# Substitutions in a minibinder against a GntR family regulator

The target was a GntR family transcriptional regulator from Actinomycetes.

Target sequence: MIDYRIDRGSGVPAYVQIIEQTERALRMGTLRVGDKLPTAREVVAATAINPNTVLRAYRDLEQAGLVELRRGLGTFVTRSLARPGSEDDSPLRQEVTGWVARARTAGLERADVLALVTAVLDAHDNEQDSGIPGDRDRKKEEDA

Starting binder sequence: MREEVDRAWGEIESAFFLAMSGRSSREEGEEIFRLLDKYEPYLKRTDPKEAKIWRQMRKALEKFYRERFG

Computed backbone of the complex, before any changes:
């Protein structure tokens, strides 16, 4: 059962945090098709947020096609977002785990890690788009 | 009683989910409010924290049903 954690000081609305944590769990494979989400009562008991906030998040997840209400039984996952490379025991997960440990030892905080990964992804995407085979980096970027 | 309350929780949360999705009826609302009335005294005696959550759910449902059905 997924265990939601709400950061009231983050500036991110609680229902968005629930959606993001659910999507992350779906991508990592820790939440799978057929799994049941916690009831609103259970989430409120653990986090002290308003039950309508929990159920708003679940409605939005249902609209996204990721879960469905089964009346009287609860809300169940209907679609996975997992990729073979992102699951808990994958080689890529192991590489990232080691990297994060080194980054923390080097003094990077959570925000620093997120910023760095984003920058590297952006650079990688630009390299894929630029076309490497001898084409000059001429007009695409200078027409701005 | 505990089993009855747990079953009622399931119905109440489903009803709220359906109300937020525009998939509710007046008849379902009447039954759900009956359940809310039935078990609130028991919860006030046995688990005040759970009773608070129960009342929060009730208030939210009342707002949705009032806005939809008057």

All structures and binding effects described here were predicted by computation, and none was measured.

## 1. W9Q, S14V and I53V

The first variant combined W9Q, S14V and I53V. In the binder's first helix, Trp9 lay against target Arg41, while Ser14 touched target Leu69 and Arg71 and hydrogen-bonded to the Gly72 backbone. Binder Ile53, in the third helix, met target Val44.

As a result of these changes, predicted affinity fell sharply, and the starting design was kept. No reliable binding arrangement emerged, so the loss could not be traced to any one contact.

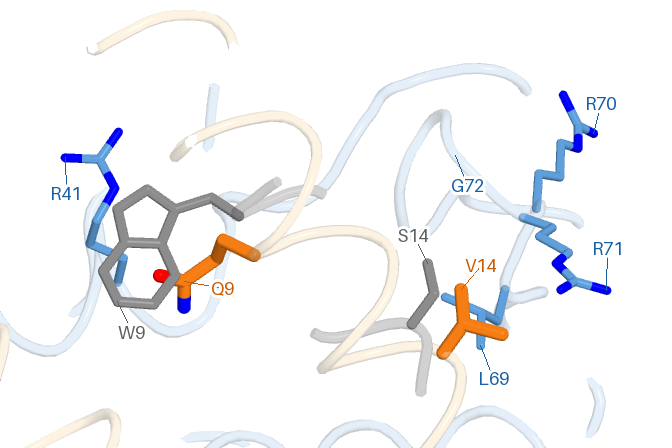
S14V and W9Q beside target Arg41, Leu69, Arg71 and Gly72, with old side chains in gray, new ones in orange and target residues in blue. Each close-up shows one of several predicted models, with close polar atoms joined by dashes; some don't hold up in repeat predictions, and the text doesn't count them.

## 2. G10A, F17L and A60N

Before G10A, F17L and A60N, binder Gly10 and Ala60 only grazed target Gly72 and Asn52, respectively. Binder Phe17 rested on target Tyr58, Arg59, Glu62 and Leu69.

Within the binder, these changes increased predicted affinity, and all three were carried forward. Ala10 now sat against target Gly72, Leu17 exchanged target Glu62 for Leu55, and Asn60 hydrogen-bonded to target Asn50. Closer nonpolar packing or the added hydrogen bond may have helped, but no change was tested alone.

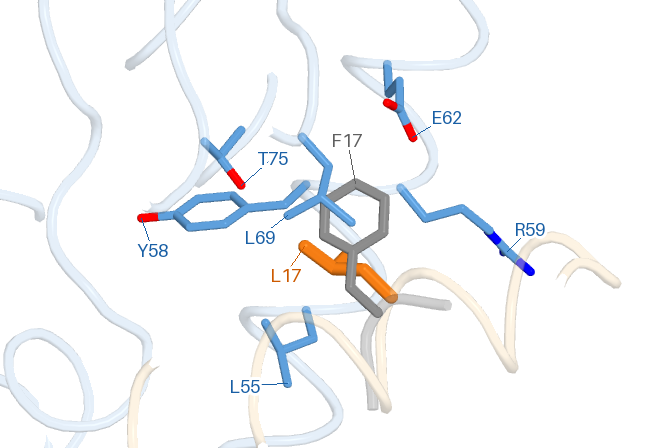
F17L among target Leu55, Tyr58, Arg59, Glu62 and Leu69.

## 3. D6Y, S14H and Q56E

D6Y replaced a salt-bridge partner of target Arg41, S14H the serine bonded to target Gly72, and Q56E a glutamine resting on target Pro51.

Compared with the best design so far, the variant ranked far lower for predicted binding and was dropped. Its position on the target was uncertain. Losing the salt bridge or crowding the target's loop with histidine could have been responsible.

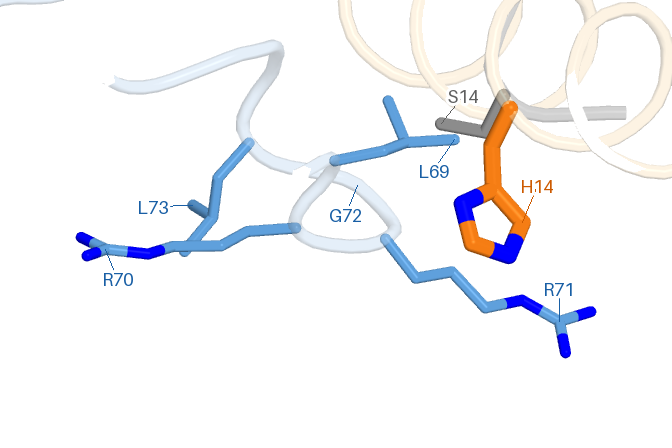
S14H beside target residues Leu69 through Leu73.

## 4. E13D

E13D shortened binder Glu13, a first-helix residue that touched target Thr39 and Ala40 and hydrogen-bonded to the backbone of Ala40 and Arg41.

When E13D was introduced into the best design so far, predicted binding declined, so glutamate stayed. Asp13 touched target Thr39 and Leu55 and kept the bond to Ala40, but lost the one to Arg41. Since the charge was unchanged, shorter reach was the likely cause.

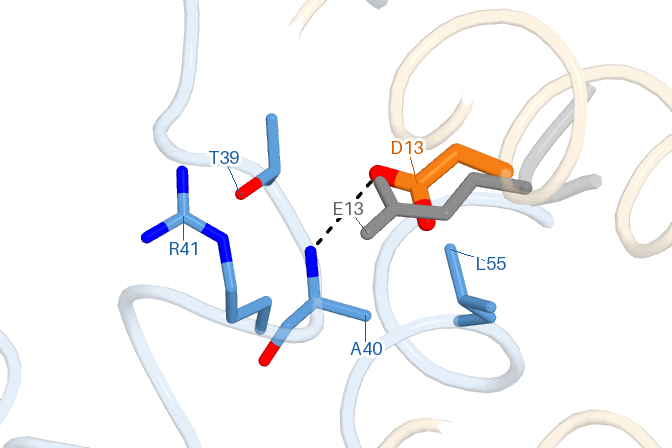
E13D with target Thr39, Ala40, Arg41 and Leu55.

## 5. W9D and I53N

W9D and I53N put small polar side chains where binder Trp9 had met target Arg41 and binder Ile53 had met target Val44.

The prediction for the pair: a much worse binder, which was discarded. Asp9 formed a salt bridge with target Arg41, and Asn53 still touched Val44. Among other shifts, binder Glu13 lost its bond to the target's Arg41 backbone, and binder Met57 left target Leu55. The new charge pair apparently could not make up for the reduced nonpolar surface.

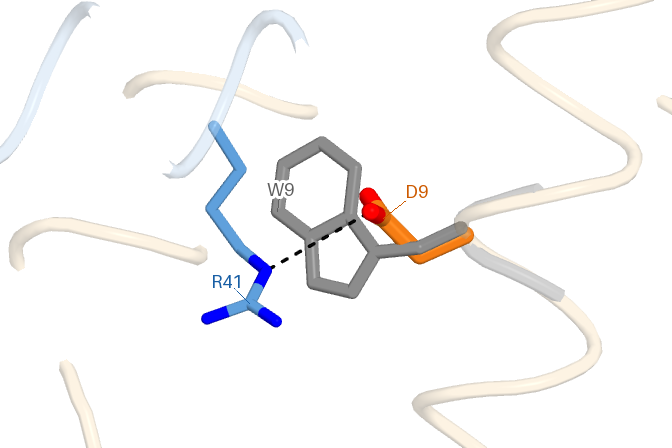
W9D next to target Arg41.

## 6. S21Q

S21Q lengthened binder Ser21, which sat late in the first helix and scarcely reached target Arg59 and Glu62.

As a result of S21Q, predicted affinity increased, and the change was adopted. Gln21 lay against target Arg59 and hydrogen-bonded to Glu62, although binder Arg23 lost its salt bridge to that glutamate. The amide side chain probably spanned a gap that serine could not.

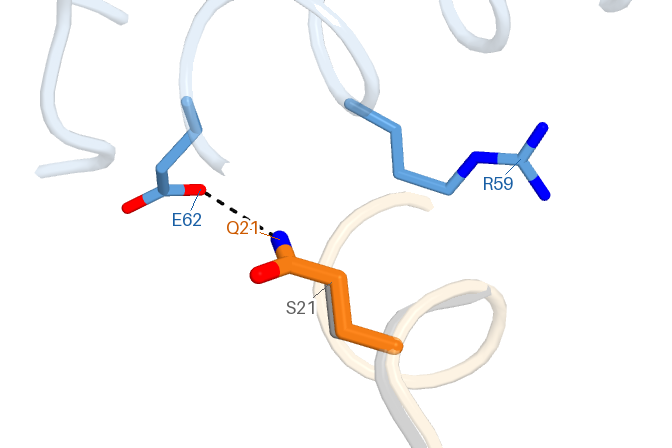
S21Q with target Arg59 and Glu62.

## 7. L18A

L18A trimmed binder Leu18, a first-helix residue in contact with target Leu69 and Arg71.

The change did not appreciably alter the binder's predicted affinity, and leucine was retained. Ala18 touched only target Arg71, suggesting that this position's contact with Leu69 contributed little.

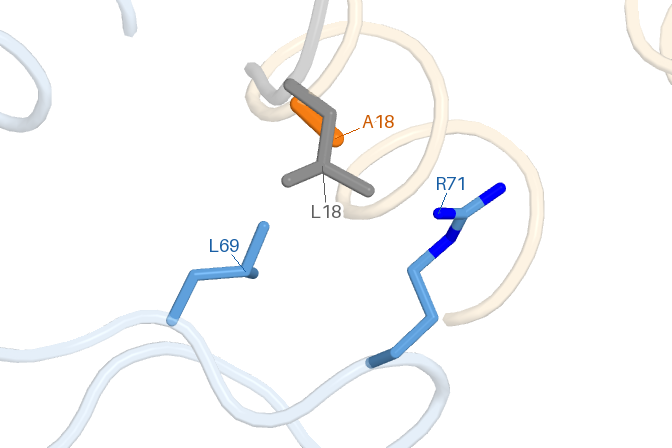
L18A beside target Leu69 and Arg71.

## 8. E13D

E13D was tried again, now alongside Gln21. Here binder Glu13 touched target Thr39, Ala40 and Leu55 and bonded to the Ala40 backbone.

Set against the best design so far, the variant ranked far lower for predicted binding and was rejected. Asp13 kept only the backbone bond, and binder Asp6 and Glu50 both lost their salt bridges to target Arg41. The shorter side chain may have shifted the binder enough to disturb neighboring contacts.

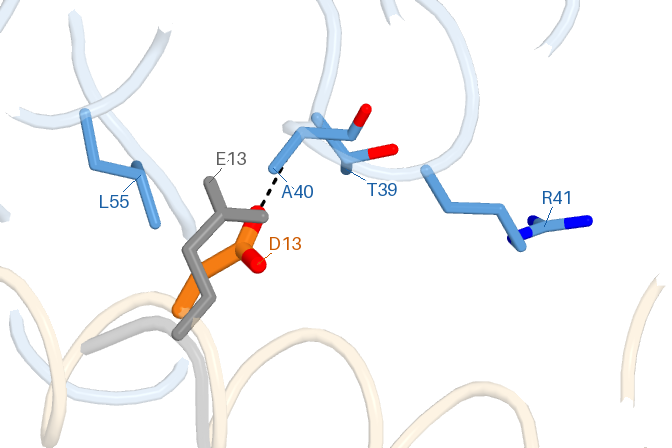
E13D near target Thr39, Ala40, Arg41 and Leu55.

## 9. I53Q

I53Q placed an amide where binder Ile53 had nestled against target Arg41, Val44 and Ala45.

With I53Q in the best design so far, modelled binding declined steeply, and isoleucine stayed. Gln53 merely brushed target Val44, and binder Trp9, Ala10 and Gln56 each lost a packing contact. This patch seemed to need a compact hydrophobic residue, which would also fit the result with I53N in variant 5.

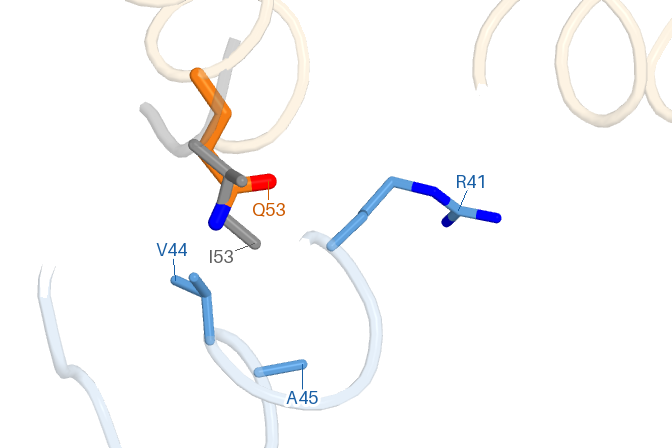
I53Q with target Arg41, Val44 and Ala45.

## 10. D6M and E50R

D6M and E50R replaced binder Asp6 and Glu50, which formed salt bridges to target Arg41 from the first and third helices.

The computed result: a far worse binder, and neither change was kept. No dependable complex was obtained. Removing both acids and placing a positive charge near target Arg41 probably turned attraction into repulsion.

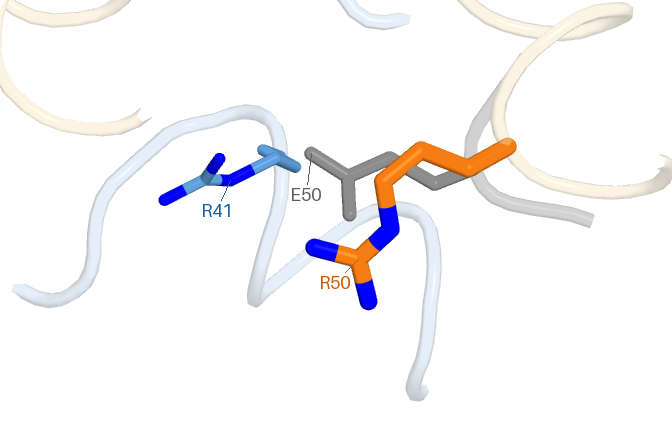
E50R near target Arg41, overlaid on the earlier design's pose.

## 11. W9Y and Q21N

W9Y exchanged the aromatic ring lying on target Ala40 and Arg41. Q21N shortened the side chain that touched target Arg59 and bonded to Glu62.

As a result of the two changes, predicted affinity rose, and both were carried forward. Tyr9 touched target Thr39 and Arg41 and hydrogen-bonded to the Arg41 backbone. Asn21 kept glutamine's contacts and added a hydrogen bond to target Gln63. Either new bond could have explained the gain.

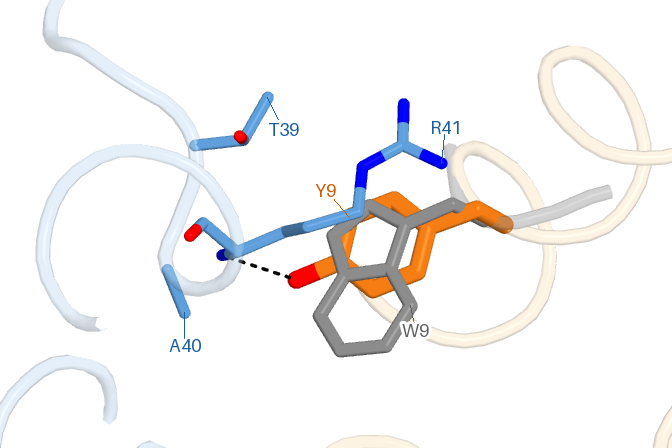
W9Y beside target Thr39, Ala40 and Arg41.

## 12. E13Q, L18W and Q56D

E13Q neutralized the glutamate bonded to the target's Ala40 backbone, and L18W enlarged the residue on target Leu69. Q56D replaced a glutamine that touched target Pro51 and bonded through its own backbone to Asn52.

Together the changes greatly decreased the binder's predicted affinity and were discarded. The variant could not be placed reliably. Lost charge at position 13 was a plausible cause, though tryptophan's bulk could also have mattered.

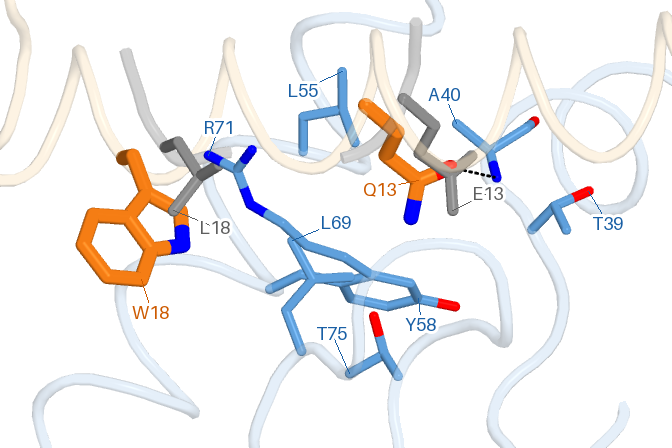
E13Q and L18W with target Thr39, Ala40, Leu55, Leu69 and Arg71.

## 13. F16A

F16A removed the ring of binder Phe16, which extended from the first helix onto target Asn52 and Leu55.

Benchmarked against the best design so far, the variant ranked about equally for predicted binding, and phenylalanine remained. Ala16 made only a glancing contact with target Leu55, so the ring appeared dispensable despite its place in the interface.

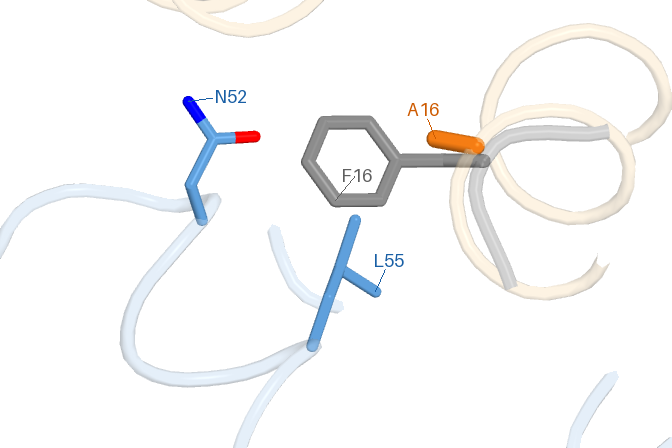
F16A with target Asn52 and Leu55.

## 14. E50R and N60L

E50R reversed the charge of binder Glu50, a partner of target Arg41. N60L replaced binder Asn60, which by then rested on target Asn52.

When both entered the best design so far, predicted binding dropped sharply, and neither was retained. The binding mode was unresolved. Repulsion from target Arg41 was again a likely cause, but the effect of N60L could not be separated out.

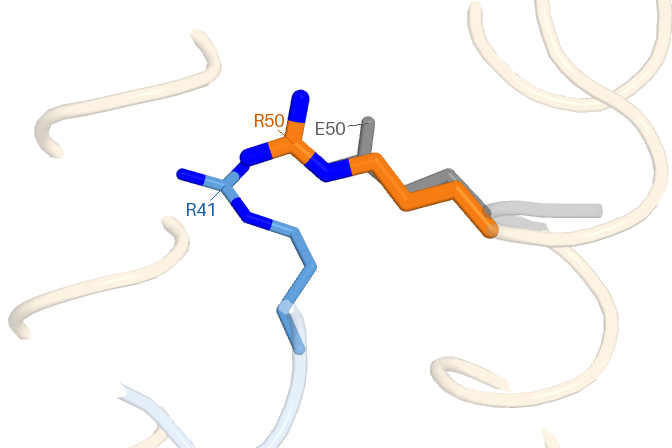
E50R beside target Arg41, superimposed on the earlier design's pose.

## 15. A10L, L18D and Q56D

A10L, L18D and Q56D altered binder Ala10 on target Gly72, binder Leu18 on target Leu69, and binder Gln56 at target Pro51 and Asn52.

The prediction for the trio: essentially no change in binding, so it was not adopted. Leu10 and Asp56 preserved the earlier contacts. Asp18 left target Leu69 and, like binder Glu11, formed a salt bridge with target Arg71. These bridges may have added little, or gains and losses may have cancelled.

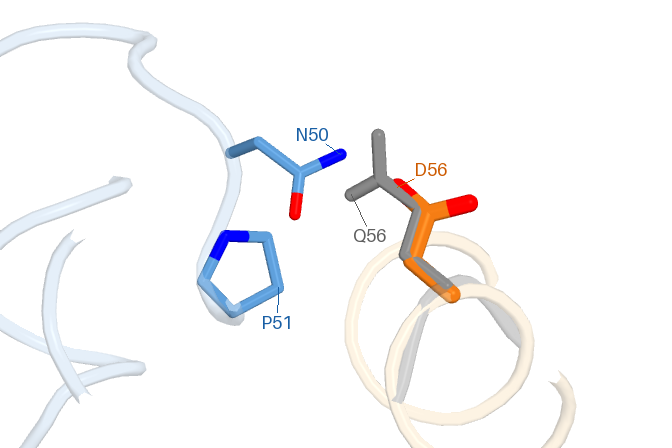
Q56D near target Asn50 and Pro51.

## 16. F16E, L17Y and Q56R

F16E and Q56R introduced charges at binder positions bordering target Asn52. L17Y enlarged the leucine seated among target Leu55, Tyr58, Arg59 and Leu69.

As a result, computed affinity fell substantially, and the variant was dropped. Without a trustworthy structure, contacts could not explain why. Position 17 had accommodated phenylalanine earlier, so an aromatic ring alone seemed an insufficient explanation.

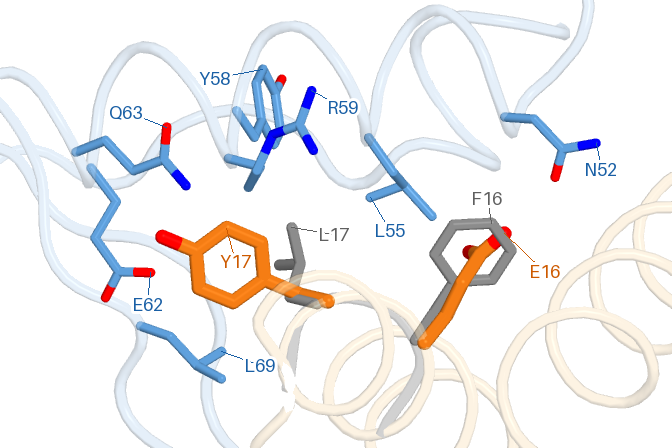
L17Y and F16E, laid over the earlier design's pose, with target Asn52, Leu55, Tyr58, Arg59 and Leu69.

## 17. E50A

E50A removed the acidic side chain of binder Glu50, which lay along target Arg41 and paired with its charge.

This single change greatly decreased the binder's predicted affinity and was rejected. No well-defined complex remained. Because alanine added no positive charge, losing the glutamate was apparently damaging even without the repulsion suspected for E50R.

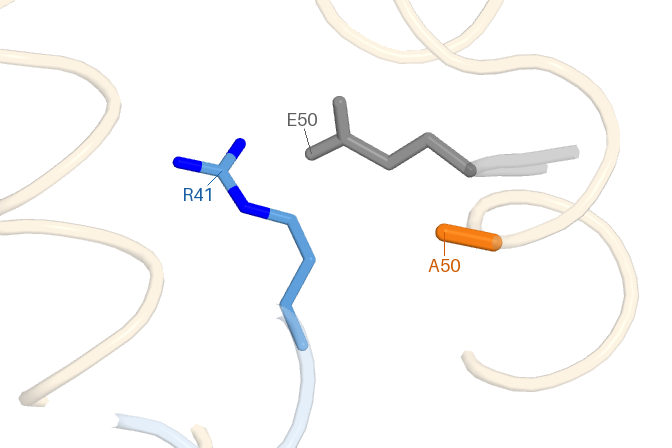
E50A next to target Arg41.

## 18. E13L

E13L put a nonpolar residue in place of binder Glu13, which touched target Thr39 and Leu55 and bonded to the Ala40 backbone.

Relative to the best design so far, the variant ranked far lower for predicted binding and was set aside. Its placement was unreliable. Leucine's side chain cannot accept a hydrogen bond, so this result and those for E13D suggested a need for both polarity and reach.

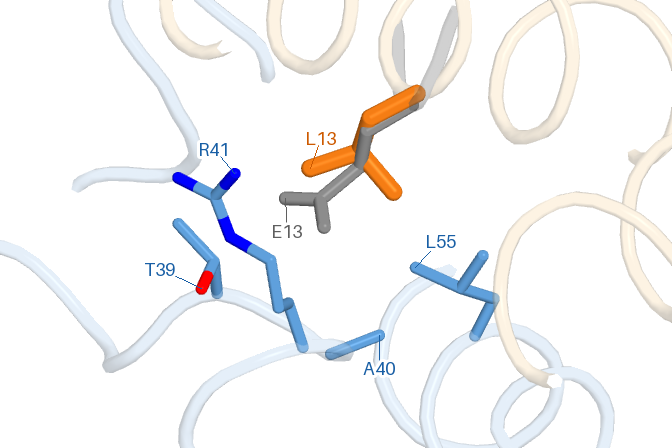
E13L on the earlier design's pose, with target Thr39, Ala40, Arg41 and Leu55.

## 19. Y9Q and I53Y

Y9Q removed the tyrosine that touched target Thr39 and Arg41 and bonded to the latter's backbone. I53Y enlarged the residue against target Arg41, Val44 and Pro51.

When the pair was introduced, predicted binding declined greatly, and the best design so far stood. No convincing arrangement was found. Losing the ring at position 9, crowding at position 53, or both may have been responsible.

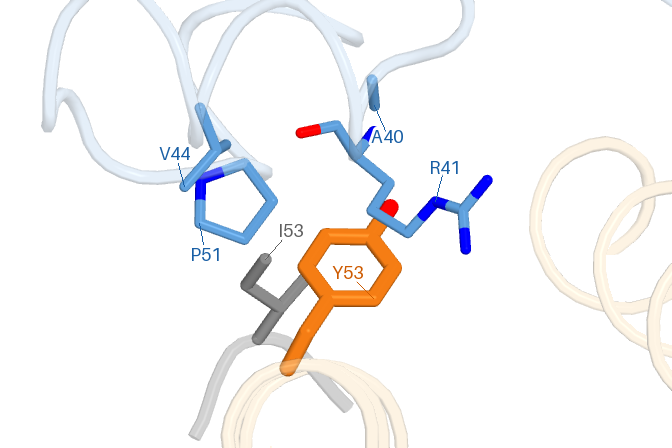
I53Y among target Ala40, Arg41, Val44 and Pro51.

## The final design and what the target favors

The best design overall was variant 11, which carried W9Y, G10A, F17L, S21N and A60N relative to the start and was predicted to bind far better.

Final binder sequence: MREEVDRAYAEIESAFLLAMNGRSSREEGEEIFRLLDKYEPYLKRTDPKEAKIWRQMRKNLEKFYRERFG

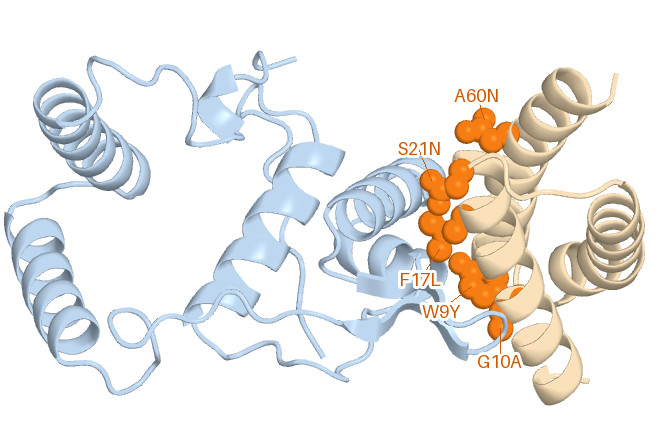
The final complex, with the target in pale blue, the binder in pale orange and side chains that differ from the start as orange spheres.

The predictions favored a binder that surrounded target Arg41 and its neighbors. Single changes gave the clearest support to three binder residues: Glu50 for its salt bridge, Glu13 for reaching the target's Ala40 backbone, and Ile53 for hydrophobic packing around target Val44. Combined changes also pointed, less firmly, to an acid at position 6, an aromatic residue such as tyrosine at 9, and a small serine at 14 beside the target's Gly72 loop.

Further along the first helix, the predictions favored an amide at position 21, within hydrogen-bonding reach of target Glu62. Binder Ala10, Leu17 and Asn60 were supported only as a group, while Phe16 and Leu18 could each become alanine with little predicted effect.

The changes to avoid, by these predictions, were removing or reversing the charge at binder position 50, shortening or neutralizing Glu13, and making position 53 polar. Extra salt bridges did not guarantee better predicted binding, so they are a poor reason to give up existing packing around target Arg41.